The starting design was a nanobody (VHH) set against a NIPSNAP domain-containing protein, with all three CDR loops touching the target.

Target sequence: MITIHLRYTIDPEQLDVFEDYARRWMGLVERFGGEHHGYFLPEESDNDEAFALFTFPSLAEYERYRRAAESDDDCAAAYRLARDTGCIRRYERRFQRPLFPRSSASRRSLAGAEADRGQLD

Starting nanobody: QVQLVETGGGLVQTGGSLRLSCKASGRTFGLDIMGWFRQAPGKERDFVAKINLFLGRPTYADSVKGRFTISRDNASNMVYLLMNNLKPEDTAVYYCAAVQNFDVDNVSPDDYDYWGQGTQVTVSS

A model of the two together, with the target as the first chain:
């Protein structure tokens, strides 16, 4: 599994435009077989930073998504929104191995099988 | 790794046109910007144009605005530089360059991680 970590510097006067961009991409990533973990917007810190995280089964699946997105009308519309407004000033993309917390159900079942559940997924 | 290969250079008369092509290959999934630089003999590499591969936003050096157009082809991992109304001062080796991450201000050669071997453009008077 591979997680894509995006760090954005946005125009703080266009947070509403960036939110529209973000909501489109949360749906679009999942349409193409990714799992989106959300966008994280400015609140109590710098007013121009945002983050996004999403995961694909492999880099090969991510590459297929990128190619498919380039010819998809809804992806094109989302990209035009950001291009035409300039709401995104900068971004950084990192490819990282995810380390997710155990589910609440898995933690409760650990009470009966603790030795077998020592590894993380 | 990423490999970048330029084609389309050559000899052209003043006022003429050329189209340069750059093919990216290898692990291209990490690229966000591709662009063109040029280097005349005895000079440093100068920024010409760049394009964001996803947003599609182009940026041009002032010296080429209105004459040059950068574009990308989604299907082929290609970036193009259409050069119109060429002048003798456009004579240079043209380099394709690429980098991960996007910044509206990335116009320095030092901001780019991957480089092609260059293609010669010669504009005769």

Residues are numbered sequentially along each chain, not by an antibody scheme. CDR3 ran along the target strand from R89 to R93, with nanobody residues F102 and V104 making backbone hydrogen bonds and D103 forming a salt bridge with target R90. In CDR2, F54 and L55 rested against helical target residue Y79, while N52 hydrogen-bonded to target Y91. In CDR1, F29 lay against target Y62 and E63, and D32 engaged target Y91 and R93.

All structures and binding outcomes here were predicted by computer, not measured. Each round made substitutions in the nanobody and was compared with the baseline, the best design up to that point.

Round 1 tried V104L in CDR3, and computed binding went down. Valine had lain against target R89 and shared a backbone hydrogen bond with it, whereas leucine found no lasting contact. The CDR2 contacts also rearranged. A side-chain change can evidently cost a backbone bond, perhaps by altering how the loop settles.

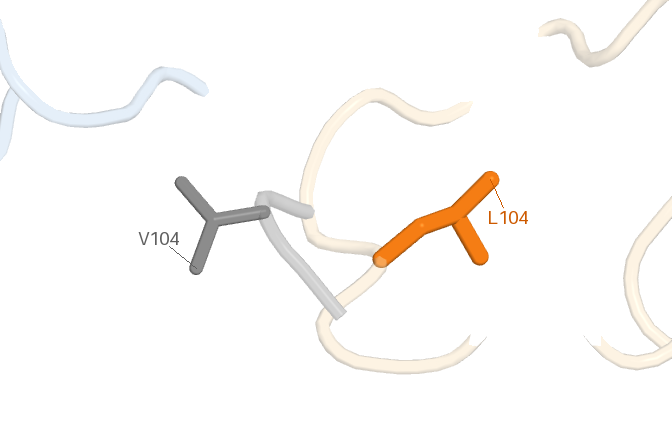
V104L, with the old binder overlaid on the new pose, the old side chain gray and the new one orange; target residues, blue in these close-ups, are too distant to appear. Each close-up shows one of several predicted models, with close polar atoms joined by dashes; some don't hold up in repeat predictions, and the text doesn't count them.

In round 2, F102Y in CDR3 was predicted to be beneficial. Phenylalanine had covered target R89, R90 and Y91 and made a backbone bond to Y91. Tyrosine, which adds a hydroxyl, only grazed Y91, while nanobody L55 moved from target Y79 to Y91. These contacts did not explain the gain. F102Y entered the baseline.

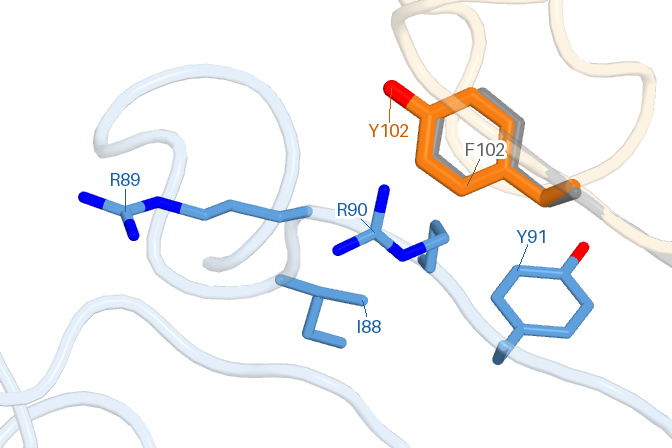
F102Y beside target I88, R89, R90 and Y91.

Round 3 made R57L in CDR2, which was expected to reduce affinity sharply. In the baseline, arginine hydrogen-bonded to the backbone of target I88. Leucine leaned on target R83 instead, but its side chain cannot donate a hydrogen bond. The position probably needed a long polar group that could reach the target's main chain, and R57 stayed.

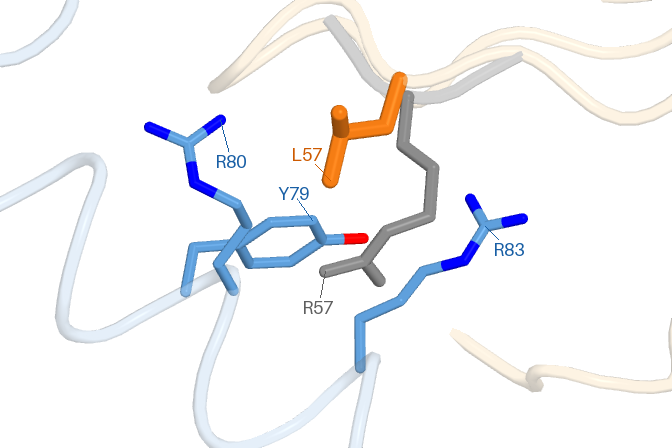
R57L near target Y79, R80 and R83, with the old binder overlaid on the new pose.

For F54S+L55V+Y102F in round 4, the predicted effect was strongly negative. The nanobody could no longer be placed reliably, so there were no new contacts to interpret. F54 had touched target Y79 and L55 target Y91. Shrinking both plausibly removed too much CDR2 surface, although the simultaneous reversal at 102 prevented assigning blame.

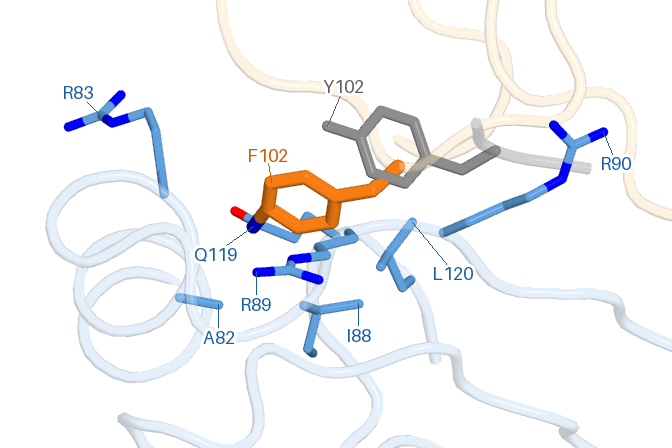
Y102F with target A82, R83 and I88 to R90 among the residues drawn.

Round 5 combined F54I+V104E+V107N, and computed binding rose substantially. Isoleucine at 54 touched target R66 as well as Y79. Where valine had only brushed target R90, E104 lay against target R89 and restored the backbone bond. An acid suits this arginine-rich strand, though E104 showed no salt bridge. Position 107 in CDR3 had no persistent contact before or after. Elsewhere, nanobody L55 returned to target Y79, and R57 switched its hydrogen bond to the backbone of target R83. The round could not divide the credit, and all three substitutions were carried forward.

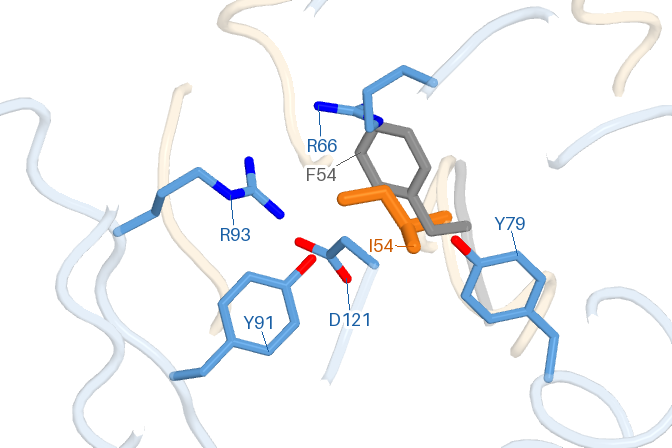
F54I among target R66, Y79, Y91 and R93.

In round 6, R57I+Q100L+Y102K was predicted to be deleterious. Isoleucine at 57 still touched target R83 but lost the bond to its backbone, echoing round 3. Y102, which in this baseline covered target R89 to Y91 and made a backbone bond to Y91, gave way to a lysine that contacted only target E92. Position 100 in CDR3 went from marginal contact to none that lasted. The losses at 57 and 102 seemed the likelier causes.

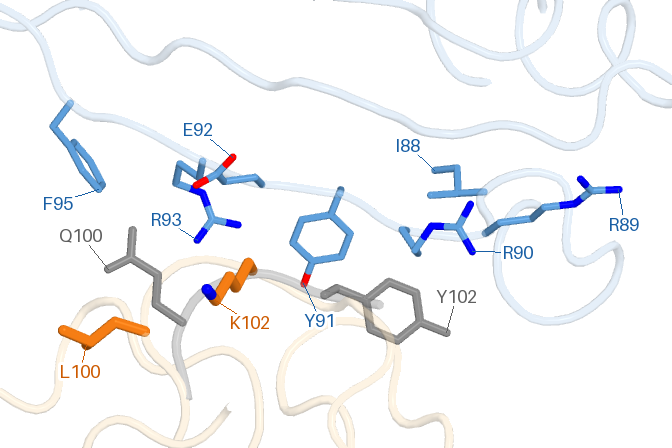
Y102K and Q100L along target I88 to R93 and F95.

Round 7 tested L55I+E104G, and computed binding fell steeply. Isoleucine at 55 kept target A82 and reached R83 and I88, but left Y79. Glycine at 104 gave up the backbone bond and side-chain contact with target R89, and nanobody N101 and D103 also lost contacts. Glycine's flexibility may have loosened CDR3, though the change at 55 could have contributed too.

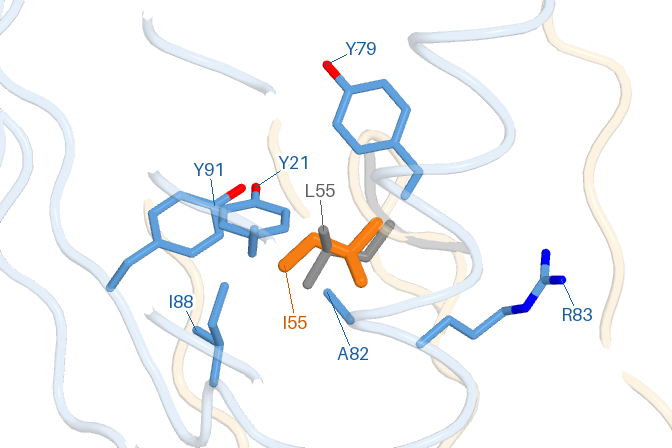
L55I surrounded by target Y21, Y79, A82, R83, I88 and Y91.

L31V+N52Q+N101T, in round 8, was expected to reduce affinity considerably. Threonine at 101 in CDR3 stayed against target E92 but lacked asparagine's hydrogen bond to the backbone of target R93. Q52 kept its bond to target Y91 and pressed against that residue, while nanobody D32 lost its own bond to Y91, possibly through crowding. V31 in CDR1 gained only glancing contacts. Either lost bond might have mattered.

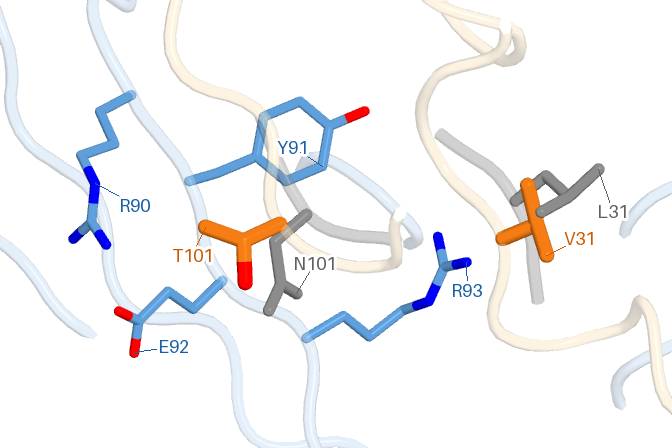
N101T and L31V, with target R90, Y91, E92 and R93.

Round 9 made the single reversal I54F, and the predicted effect was negative. Both side chains touched target R66 and Y79, but with phenylalanine present, nanobody L55 lost target A82. The larger ring may have displaced its neighbor. This comparison isolated one part of round 5 and favored isoleucine over phenylalanine in that background.

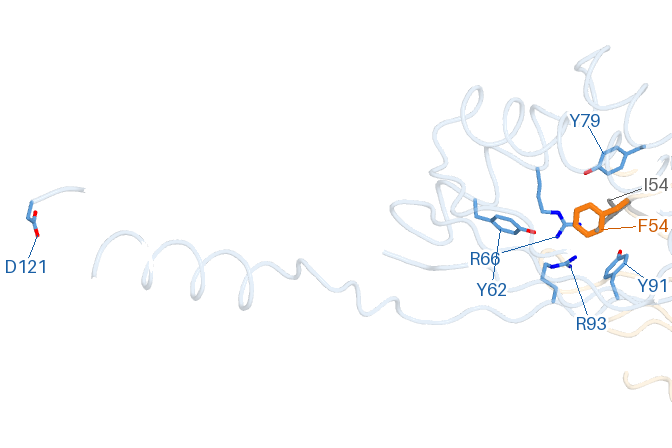
I54F near target Y62, R66, Y79, Y91 and R93.

Round 10 introduced F29P+Y102N+E104R, which was predicted to be highly deleterious. No dependable arrangement of the complex emerged. The substitutions removed one ring from target E63, R66 and R67 and another from the target strand, and put a positive charge where glutamate had met target R89. Each was a plausible liability, but none was tested alone.

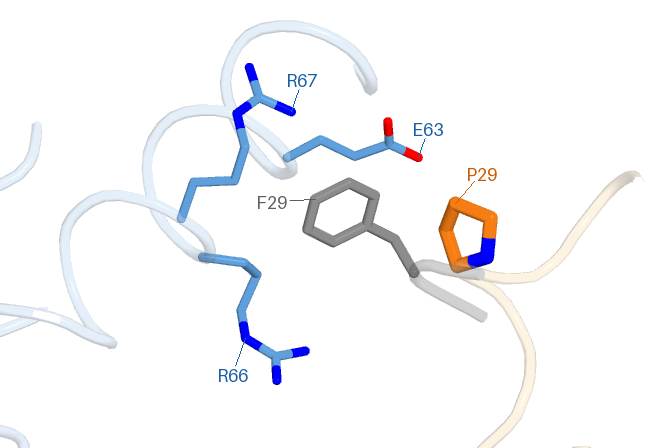
F29P beside target E63, R66 and R67.

With I54V+N101T in round 11, computed binding went down. Valine, one carbon smaller than isoleucine, held on to target Y79 but no longer reached R66. Threonine again lacked the bond to the backbone of target R93, and now only skimmed the strand. Both changes suggested insufficient reach, although their effects could not be separated.

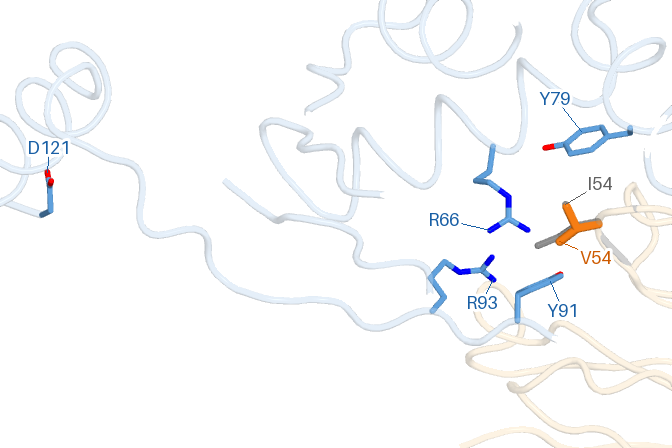
I54V with target R66, Y79, Y91 and R93.

Round 12 paired I54E+L55F, a change expected to enhance affinity. Glutamate at 54 preserved the contact with target Y79 and formed salt bridges with target R66 and R93, offering a charge that isoleucine could not. Phenylalanine at 55 retained leucine's contacts with target Y79 and A82 and extended to R83 and Y91. The neighbors appeared to serve different needs, one matching the arginines and the other covering a largely nonpolar patch. Both joined the baseline, with the credit shared.

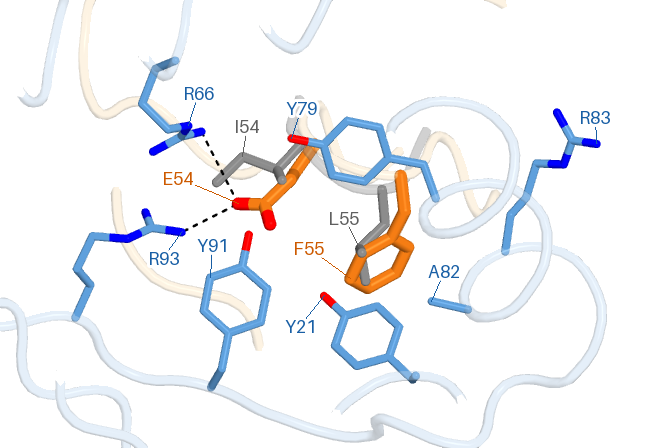
L55F and I54E among target Y21, R66, Y79, A82, R83, Y91 and R93.

In round 13, the predicted effect of D32V+E54D+Y102W was strongly negative. Valine at 32 still touched target Y91 but lost the hydrogen bond to it and the salt bridge with target R93. Tryptophan at 102 made only faint contact with Y91 and lost tyrosine's backbone bond. Aspartate at 54 kept glutamate's salt bridges and added a hydrogen bond to Y91, so the other substitutions were the more likely culprits.

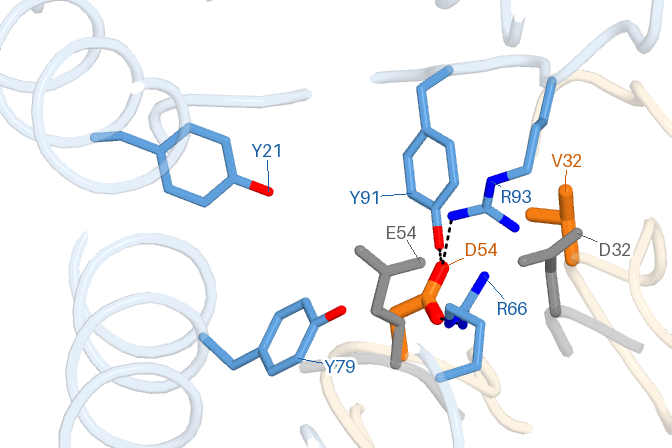
E54D and D32V with target Y21, R66, Y79, Y91 and R93.

Round 14 changed CDR3 with N101I+D105Y+N106G, and computed binding dropped markedly. Isoleucine at 101 touched target E92 but lost the bond to the backbone of target R93. Tyrosine at 105 gave up aspartate's salt bridge with target R89, and position 106 remained without a stable contact. The whole pose shifted and nanobody D32 lost its bond to target Y91, suggesting that these polar CDR3 residues had helped position the nanobody.

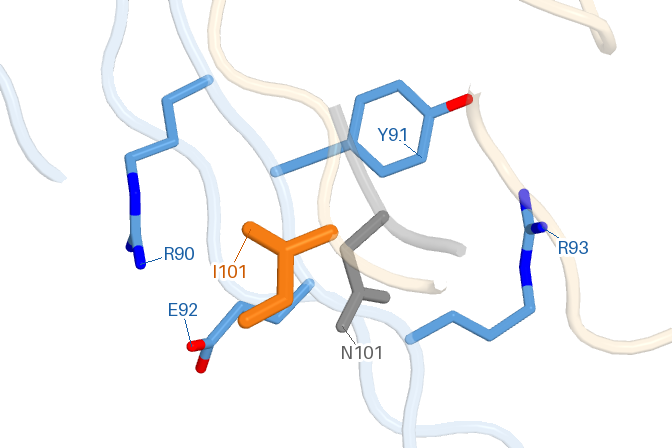
N101I against target R90, Y91, E92 and R93.

Round 15 tried D32N in CDR1, which was predicted to be deleterious. Asparagine, similar in shape but neutral, kept the hydrogen bond and contact with target Y91 but lost the salt bridge with target R93. Nanobody N101 also lost its bond to the R93 backbone. This single substitution pointed to the value of the negative charge itself.

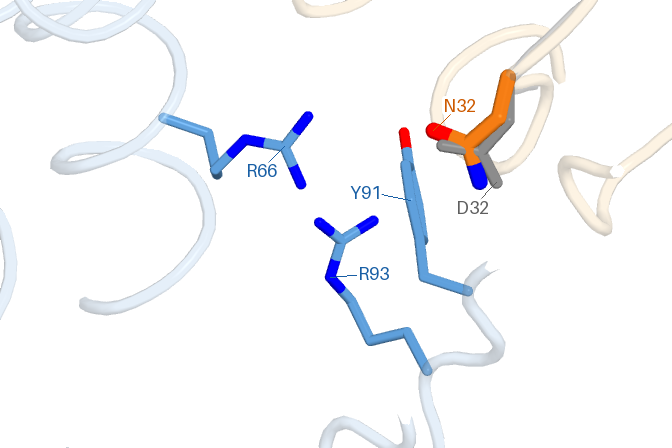
D32N near target R66, Y91 and R93.

The best design overall came from round 12 and carried F54E+L55F+F102Y+V104E+V107N. Its interface was modelled with confidence, and its predicted binding was far better than that of the starting design.

Final nanobody: QVQLVETGGGLVQTGGSLRLSCKASGRTFGLDIMGWFRQAPGKERDFVAKINLEFGRPTYADSVKGRFTISRDNASNMVYLLMNNLKPEDTAVYYCAAVQNYDEDNNSPDDYDYWGQGTQVTVSS

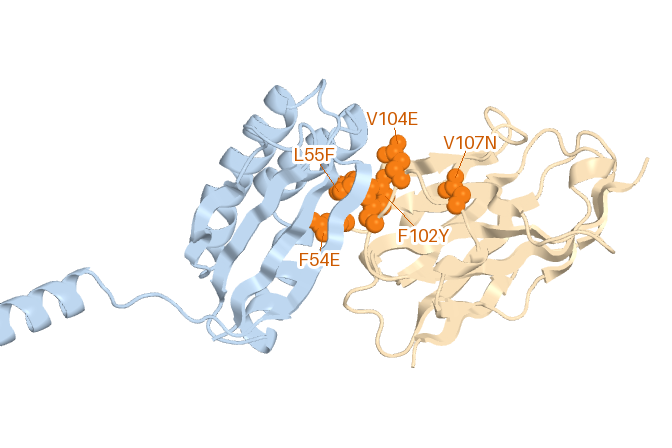
The final complex, with the target pale blue, the nanobody pale orange and side chains that differ from the start shown as orange spheres.

For this target, the predictions favored acidic side chains facing its arginines: nanobody D32 at target R93, E54 between R66 and R93, and D103 and D105 at R90 and R89. They favored a CDR3 held along the target strand, with Y102 and E104 making backbone bonds and N101 reaching the main chain of target R93. Aromatic rings suited nanobody position 55, over target Y79, A82, R83 and Y91, and position 29, against the helix bearing Y62, E63 and R66. Nanobody R57 supplied a long donor for the target backbone, and N52 a compact partner for target Y91.

The clearest things to avoid, each predicted to weaken binding on its own, were neutralizing D32, replacing R57 with leucine, putting leucine in place of V104, and restoring phenylalanine in place of I54. Evidence from combined substitutions was less certain, but it argued against shrinking 54 and 55 together, replacing N101 with threonine or isoleucine, using lysine, asparagine or tryptophan at 102, and placing glycine or arginine at 104.